# Reading a minibinder interface on a Nudix domain protein

The target is a Nudix hydrolase domain-containing protein from Flavobacteriaceae. Its site spans strands, loops and short stretches of helix, mixing hydrophobic and aromatic side chains with lysines and arginines.

Target sequence: MNLKIKSMKFKIILLLFSFVSLSLKAQEKKVTTFHRMLILNEKNELLVVKIKNQNIWVTPGLYQNTKQSIQEGMDSIAKTYGIKVSNIELRGIYGVKAPSKNYFSTRNLFVMKTKSKHSKLPEIIDKAEWVSIKESEKFINIPYVNWFIQDVFHNPKTIRFGTVEKQLIEGKLTSKIVEQFYNF

Starting minibinder, 89 residues: MSLEEAILKYMDLDDEEEKILRKAIKSAEDSDDEGAVLAAAKRVVVWVLEIDIDEIQGNPDQFRILDRLNAVKTDDELIAFLEDLKKRR

Co-folded model of the target and the binder:
């Protein structure tokens, strides 16, 4: 092989290596899926929880991780409250995007049942309440979390889809529906 | 140093984030509420750090940052917090 042919093979290998490196960085994008657990007791009351030292009420949930199946993850979270869950149903898949952040994250809403009362709280939770689905809107103070929960419970026989957008406008978190909620 | 100047100095904001900061601080100043500027500055920090408050129960590292930020009670404490964040990068 002459020197010119070896130089071209080297340049092609460098281009391929650069392309592989860019593809590896693209695969390192934070692709997140959050499982929101809508846990109902025998009175059809929803478990709402307060984040320690914060005025933030939400439901239990977790990010999907590399070590647990979807069900193992949700069972492990329920265990941190000292409860067992059953009848797990996927009821909604919602996107949350932020226009200034090149951000998109998926929220899976699962509805599930328990016969237990919580007997303990995880370290990052300082309060837990069982409330009617309607009253949960007064506890949960993030608008689109309420929108997803109410959409799921108002549409009991379907899997719901949609997308919301969040922004920080004049120092306040705002949100709006950018893909109206619909049945799959 | 002002909180706006501290955020600009210690956090690498892009153009959109600088606009968000400016509008948040101006709105808080216009409110004439004591502590409003500090509160608005904290919300901007949460936004720039991309802390997902609706999913915070699933992110212990973000929870620790948010908990430390919530403990900030004065402008000087916020400036020190921001300086510490910069040193950790």
């Amino acid at each position: 092989m002459n020197l010119k042919i070896k130089s071209m093979k080297f340049k092609i290998i460098l281009l391929l290596f650069s392309f592989v490196s860019l593809s590896l960085k693209a695969q390192e994008k934070k692709v997140t899926t959050f499982h929101r657990m809508l846990i109902l007791n025998e009175k059809n009351e929803l478990l709402v929880v307060k984040i320690k030292n914060q005025n933030i009420w939400v439901t239990p949930g977790l990010y999907q991780n590399t070590k647990q199946s979807i069900q193992e993850g949700m069972d492990s979270i329920a265990k941190t409250y000292g409860i067992k869950v059953s009848n797990i149903e996927l009821r909604g898949i919602y996107g949350v995007k932020a226009p200034s952040k090149n951000y998109f994250s998926t929220r899976n809403l699962f509805v599930m049942k328990t016969k237990s009362k919580h007997s303990k709280l995880p370290e990052i939770i300082d309060k837990a309440e069982w409330v009617s689905i309607k009253e949960s809107e007064k506890f949960i103070n993030i608008p689109y979390v309420n929108w997803f929960i109410q959409d799921v419970f108002h549409n009991p026989k379907t899997i719901r889809f949609g997308t919301v957008e969040k922004q920080l406008i004049e120092g306040k978190l705002t949100s709006k529906i950018v893909e109206q909620f619909y049945n799959f | 140093m002002s909180l706006e100047e501290a955020i600009l100095k210690y956090m690498d904001l892009d153009d959109e984030e600088e606009k968000i900061l400016r509008k948040a601080i101006k709105s808080a100043e216009d409110s004439d509420d004591e502590g409003a500027v500090l509160a608005a500055a904290k919300r901007v920090v949460v936004w720039v750090l991309e802390i997902d408050i609706d999913e915070i129960q699933g992110n212990p590292d973000q929870f620790r940052i948010l908990d430390r930020l919530n403990a900030v009670k004065t402008d000087d404490e916020l400036i020190a917090f921001l300086e510490d964040l910069k040193k950790r990068r």

All structures and binding outcomes here are computer predictions, not measurements. Each design mutates the running best, initially the starting minibinder, and is compared with it. Residues belong to the binder unless marked as the target's.

## The helices flanking the binder's loop

Asp67, in helix 4, hydrogen-bonds to target Asn53. Does Asp67Arg improve complementarity with the target?

Result: No, predicted binding worsens, and Asp67 stays. Arginine only grazes target Asn53 and Gln54, so the lost hydrogen bond probably matters.

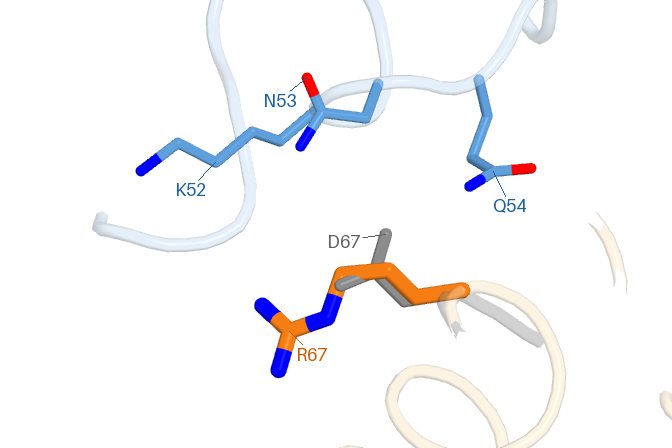
Asp67Arg beside target Lys52, Asn53 and Gln54, with the old side chain gray, the new one orange and target residues blue. In every panel, a dashed line is a polar contact in that particular model; some don't hold up in repeat predictions, and the text doesn't count them.

Arg43, in helix 3, hydrogen-bonds to the backbone of target Gly171. Loop residue Glu55 contacts target Phe34, hydrogen-bonds to target Tyr63 and salt-bridges to target Arg107. Would you expect Arg43Asn with Glu55Gln to destabilise the complex?

Result: No, the complex is predicted to be stabilised, making this the running best. Asn43 keeps the backbone bond and meets target Leu173, while Gln55 replaces the salt bridge with a hydrogen bond. Neither mutation can be credited alone.

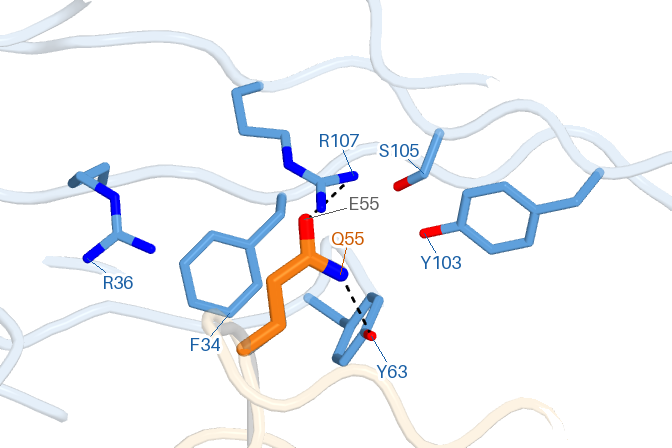
Glu55Gln near target Phe34, Tyr63 and Arg107.

Ile65, in helix 4, has no lasting target contact. Would dropping Ile65Thr from the panel mean missing a better binder?

Result: No, it is predicted to bind about the same and is set aside. Threonine also stays clear of the target.

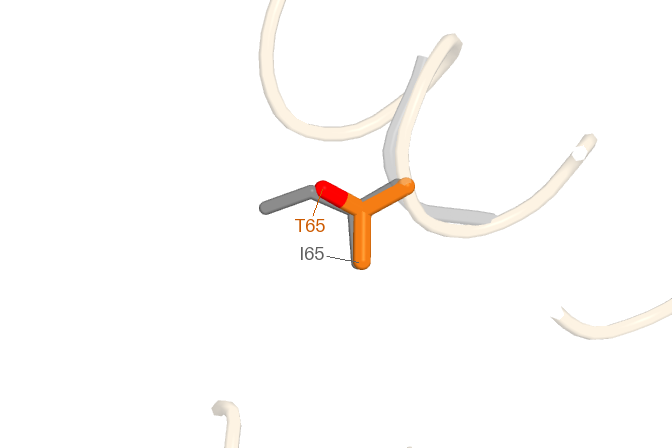
Ile65Thr, with no target residue close enough to draw.

Ala24, in helix 2, brushes target Glu170 and Gly171. Does Ala24Tyr improve the fit?

Result: No, predicted binding is far worse, so Ala24 stays. Tyrosine contacts target Leu168 through Gly171 and forms backbone hydrogen bonds there, but Ser27 loses target Glu170 and Val44 loses target Leu168. The bulky ring probably displaces existing packing.

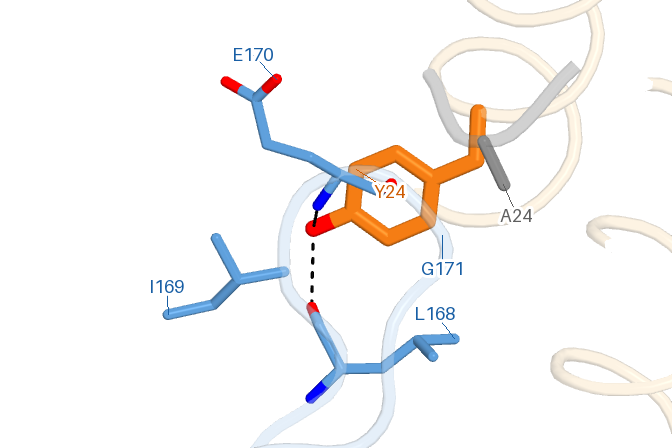
Ala24Tyr against target Leu168, Ile169, Glu170 and Gly171.

## The loop and helix 4

In the loop, Ile56 rests on target Ile51, while Gln57 contacts target Phe34, Val58 and the Thr59 backbone. Asn70, in helix 4, hydrogen-bonds to target Gln54. Would Ile56Thr, Gln57Asn and Asn70Tyr together destabilise the complex?

Result: No, predicted stability stays about the same, and none is kept. Thr56 hydrogen-bonds to target Gln54, which Tyr70 merely packs against. Asn57 retains its backbone bond and meets target Ile51. Asp52 gains a salt bridge to target Arg107, but gains and losses may cancel.

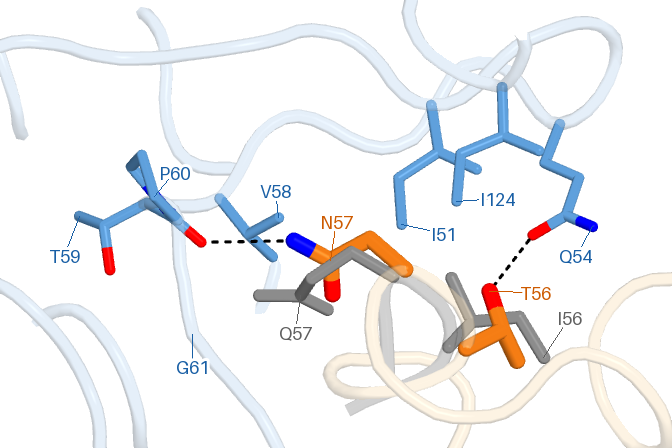
Gln57Asn and Ile56Thr near target Ile51, Gln54, Val58 and Thr59.

Loop residue Gly58 lightly touches target Phe34, Gly61 and Tyr63. Would skipping Gly58Tyr mean missing a better binder?

Result: No, drop it; predicted binding declines. Tyrosine lies against target Leu62 and Tyr63, but Gln57 loses target Phe34 and Val58. The loop may need glycine's small size or flexibility.

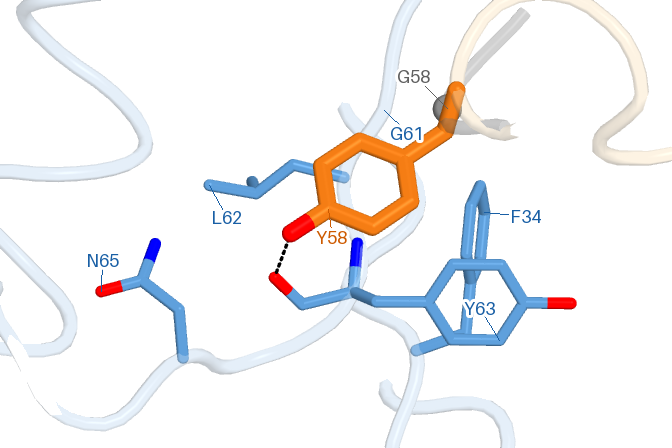
Gly58Tyr near target Phe34, Leu62 and Tyr63.

Gln55 contacts target Phe34 and hydrogen-bonds to target Tyr63 and Arg107. Does Gln55Ala improve complementarity?

Result: Yes, predicted binding improves, and this becomes the running best. Alanine gives up the hydrogen bonds but still meets both aromatic rings, and Asp52 gains a salt bridge to target Arg107. The smaller side chain may let this region settle more comfortably.

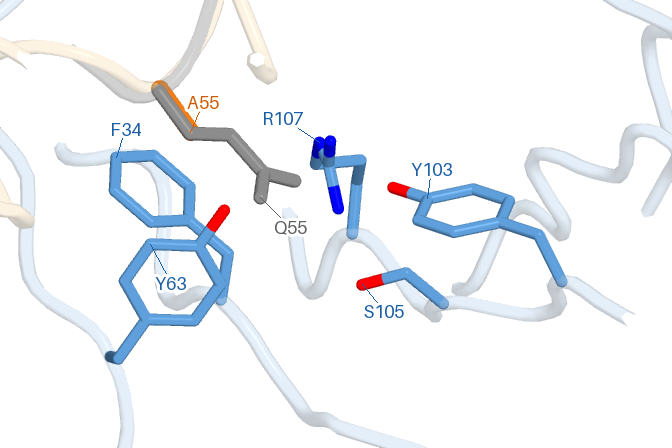
Gln55Ala near target Phe34, Tyr63 and Arg107.

Phe63, in helix 4, sits against target Ile51, Lys52 and Ile124, while Ile65 makes no steady contact. Would you expect Phe63Tyr with Ile65Thr to destabilise the complex?

Result: No, modelled stability is essentially unchanged, and neither is kept. Tyr63 preserves the packing and hydrogen-bonds to the target's Lys52 backbone; Thr65 remains uninvolved. The ring seems to matter more than the hydroxyl.

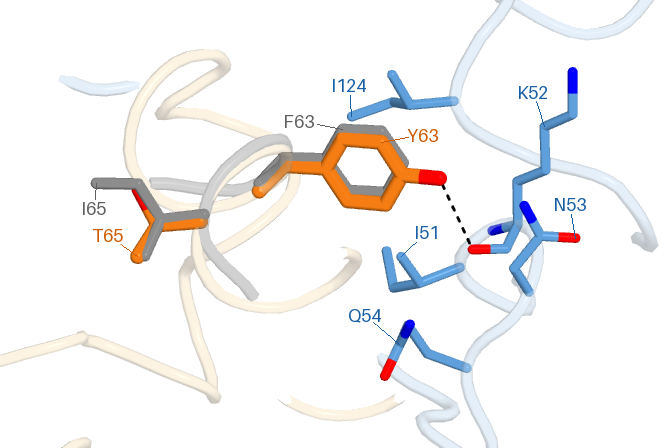
Phe63Tyr and Ile65Thr, with target Ile51, Lys52 and Ile124.

Asp61 in helix 4 and Arg88 in helix 5 both lack lasting target contacts. Would omitting Asp61Glu with Arg88Ser mean missing a better binder?

Result: No, predicted binding is about the same, so the pair is set aside. Neither replacement engages the target, which probably explains this.

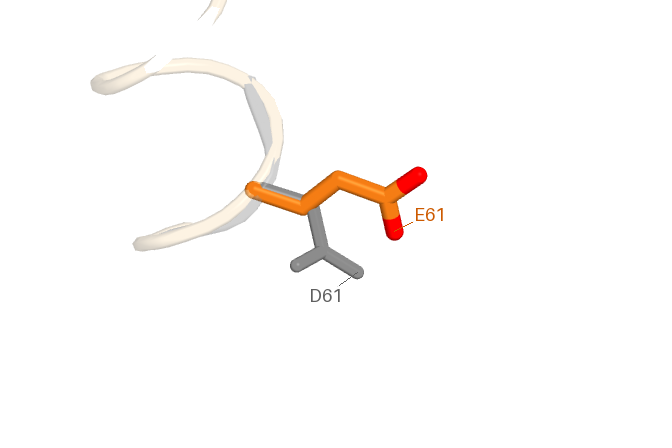
Asp61Glu, with no target residue near enough to show.

## Helices 2 and 3 and the adjoining loop

In helix 2, Glu17 salt-bridges to target Lys101 and Ile20 contacts target Leu168; Arg88 has no steady partner. Do Glu17Asp, Ile20Leu and Arg88Ser together improve complementarity?

Result: Yes, predicted binding improves, and all three enter the running best. Asp17 and Leu20 keep the same partners, and Ser88 has none. Trp47 gains contact with target Leu173, while Glu50 loses a salt bridge to target Lys101. Subtle repacking may help, but no single mutation is isolated.

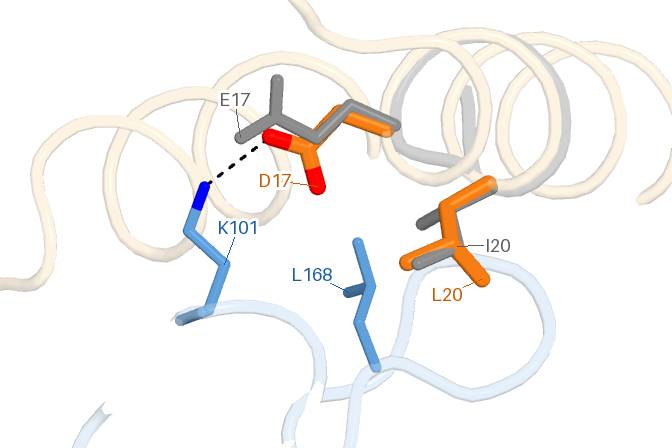
Ile20Leu and Glu17Asp beside target Leu168 and Lys101.

Asp17 now pairs with target Lys101. Would you expect Asp17Asn to destabilise the complex?

Result: No, predicted stability stays about the same, and Asp17 is retained. Neutral asparagine hardly reaches the lysine, suggesting that this salt bridge is dispensable.

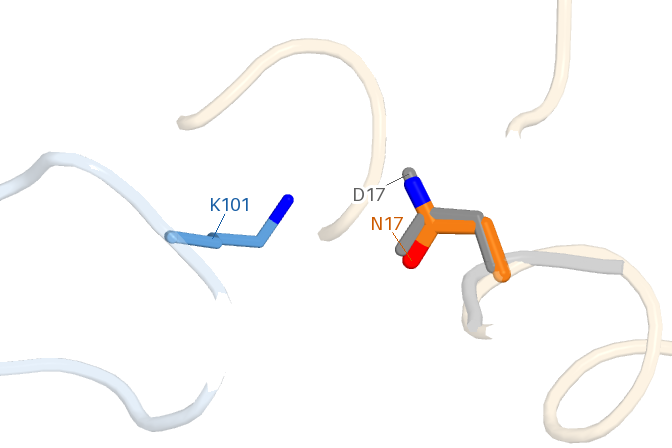
Asp17Asn near target Lys101.

Ala55 meets target Phe34 and Tyr63, Gln57 contacts target Phe34, Val58 and Thr59, and Asn70 hydrogen-bonds to target Gln54. Would dropping the combination Ala55Ile, Gln57Glu and Asn70Lys mean missing a better binder?

Result: No, drop it; predicted binding declines. Ile55 reaches target Arg107, while Asp52 loses its bonds to that arginine and target Tyr63. Glu57 salt-bridges to target Arg36 but loses the backbone bond to target Thr59, and Lys70 only packs against target Gln54. Crowding at 55 is plausible, though any of the three could contribute.

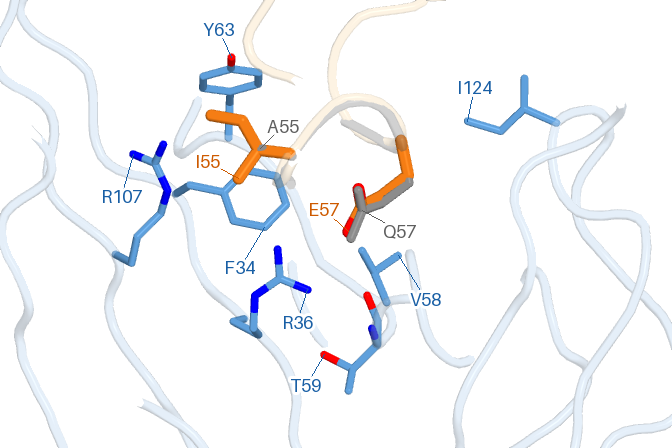
Gln57Glu and Ala55Ile near target Phe34, Arg36, Tyr63 and Arg107.

Val48, in helix 3, grazes target Lys101. Does Val48Ile improve the fit?

Result: No, predicted binding is essentially unchanged, and Val48 stays. Isoleucine's contact is just as marginal.

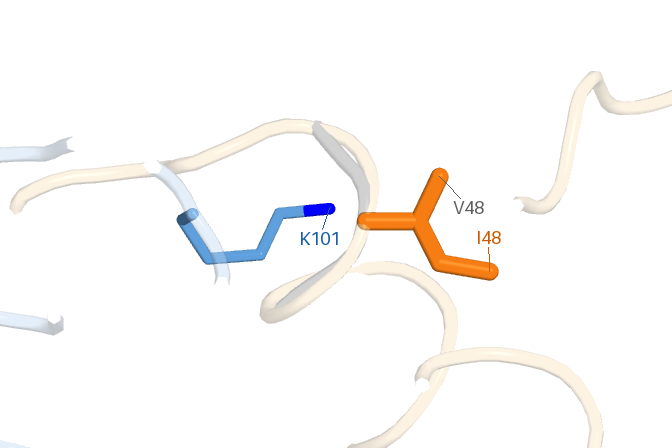
Val48Ile near target Lys101.

Ser27, in helix 2, touches target Glu170, and Val48 skims target Lys101. Would Ser27Arg with Val48Ile destabilise the complex?

Result: No, computed stability stays about the same, and neither is kept. Ile48 remains marginal, while Arg27 adds a salt bridge to target Glu170. Competition from water may limit its value.

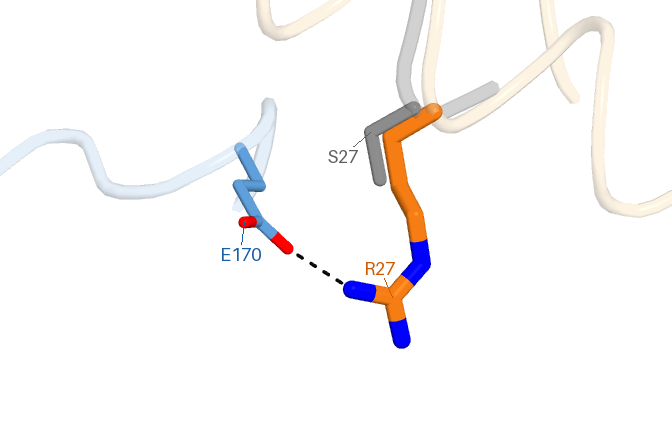
Ser27Arg beside target Glu170.

Loop residue Ile51 brushes target Lys166, and Asn70 hydrogen-bonds to target Gln54. Would leaving out Ile51Trp with Asn70Glu mean missing a better binder?

Result: No, drop it; predicted binding declines. The Trp51 backbone hydrogen-bonds to target Lys166, but Glu70 and Asp67 both lose hydrogen bonds to target Gln54, and Ile53 loses target Ile142. Either mutation might be unsettling the interface.

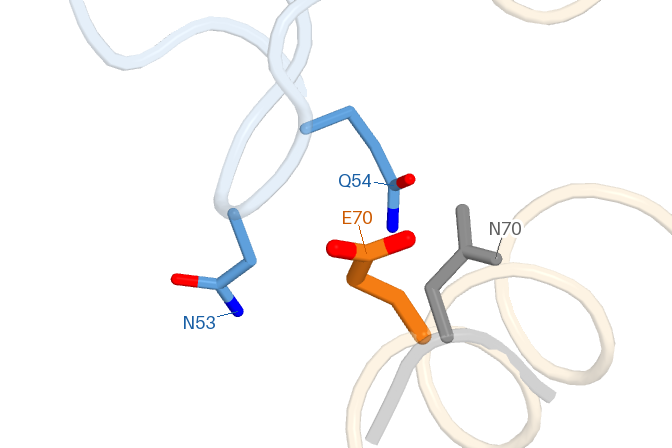
Asn70Glu near target Asn53 and Gln54.

Asp17 salt-bridges to target Lys101. Does restoring glutamate with Asp17Glu improve complementarity?

Result: No, predicted binding is about the same, so Asp17 stays. Glu17 keeps the salt bridge, and Glu50 regains its own to that lysine. This suggests that the earlier triple mutation's gain owed little to position 17.

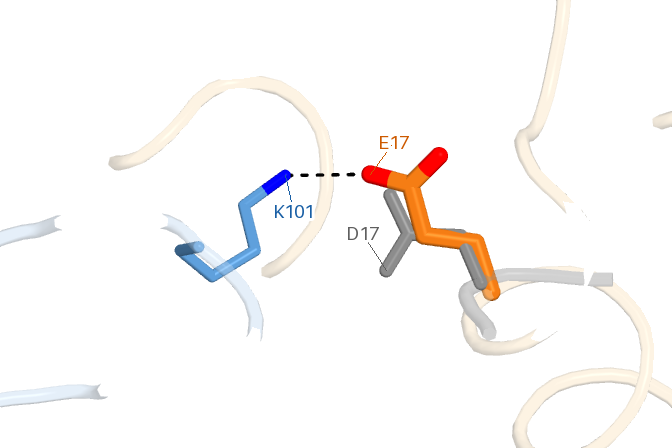
Asp17Glu beside target Lys101.

## The whole interface

The overall best design carries Glu17Asp, Ile20Leu, Arg43Asn, Glu55Ala and Arg88Ser. It is predicted to bind far better than the start, with a confidently modelled interface.

Final sequence: MSLEEAILKYMDLDDEDEKLLRKAIKSAEDSDDEGAVLAAAKNVVVWVLEIDIDAIQGNPDQFRILDRLNAVKTDDELIAFLEDLKKSR

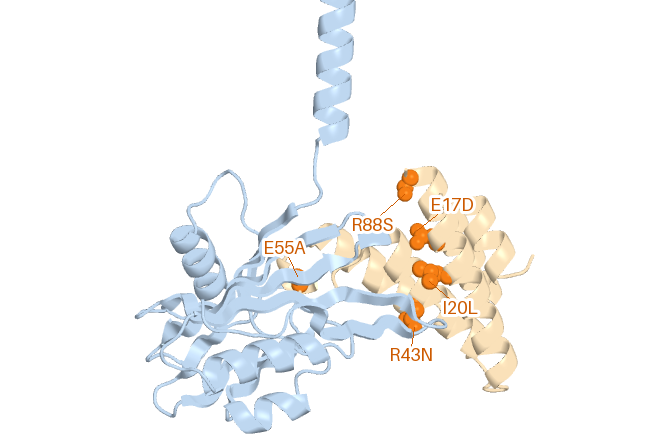
The final complex, with the target pale blue, the binder pale orange and side chains that differ from the start as orange spheres.

The predictions favor hydrophobic packing around target Leu168 and Leu173, supplied by Leu20, Val44, Val46 and Trp47, with Asn43 bonding to the target's Gly171 backbone. In the loop, acidic Asp52 and Asp54 pair with target Arg36, Arg107 and Lys166, while Ile53 covers target Ile56 and Ile142. Trp47 and residues 52 to 54 were never mutated, so their importance is inferred from contacts.

The predictions also favor small Ala55 against target Phe34 and Tyr63, and Gln57 bonding to the target's Thr59 backbone. Helix 4 offers an aromatic ring at 63 to target Ile51 and Ile124, and short polar Asp67 and Asn70 to target Asn53 and Gln54. Positions 17, 27, 48 and 65 tolerate the changes tried. The predictions argue against tyrosine at 24 or 58, arginine at 67, and adding contacts at the expense of existing packing.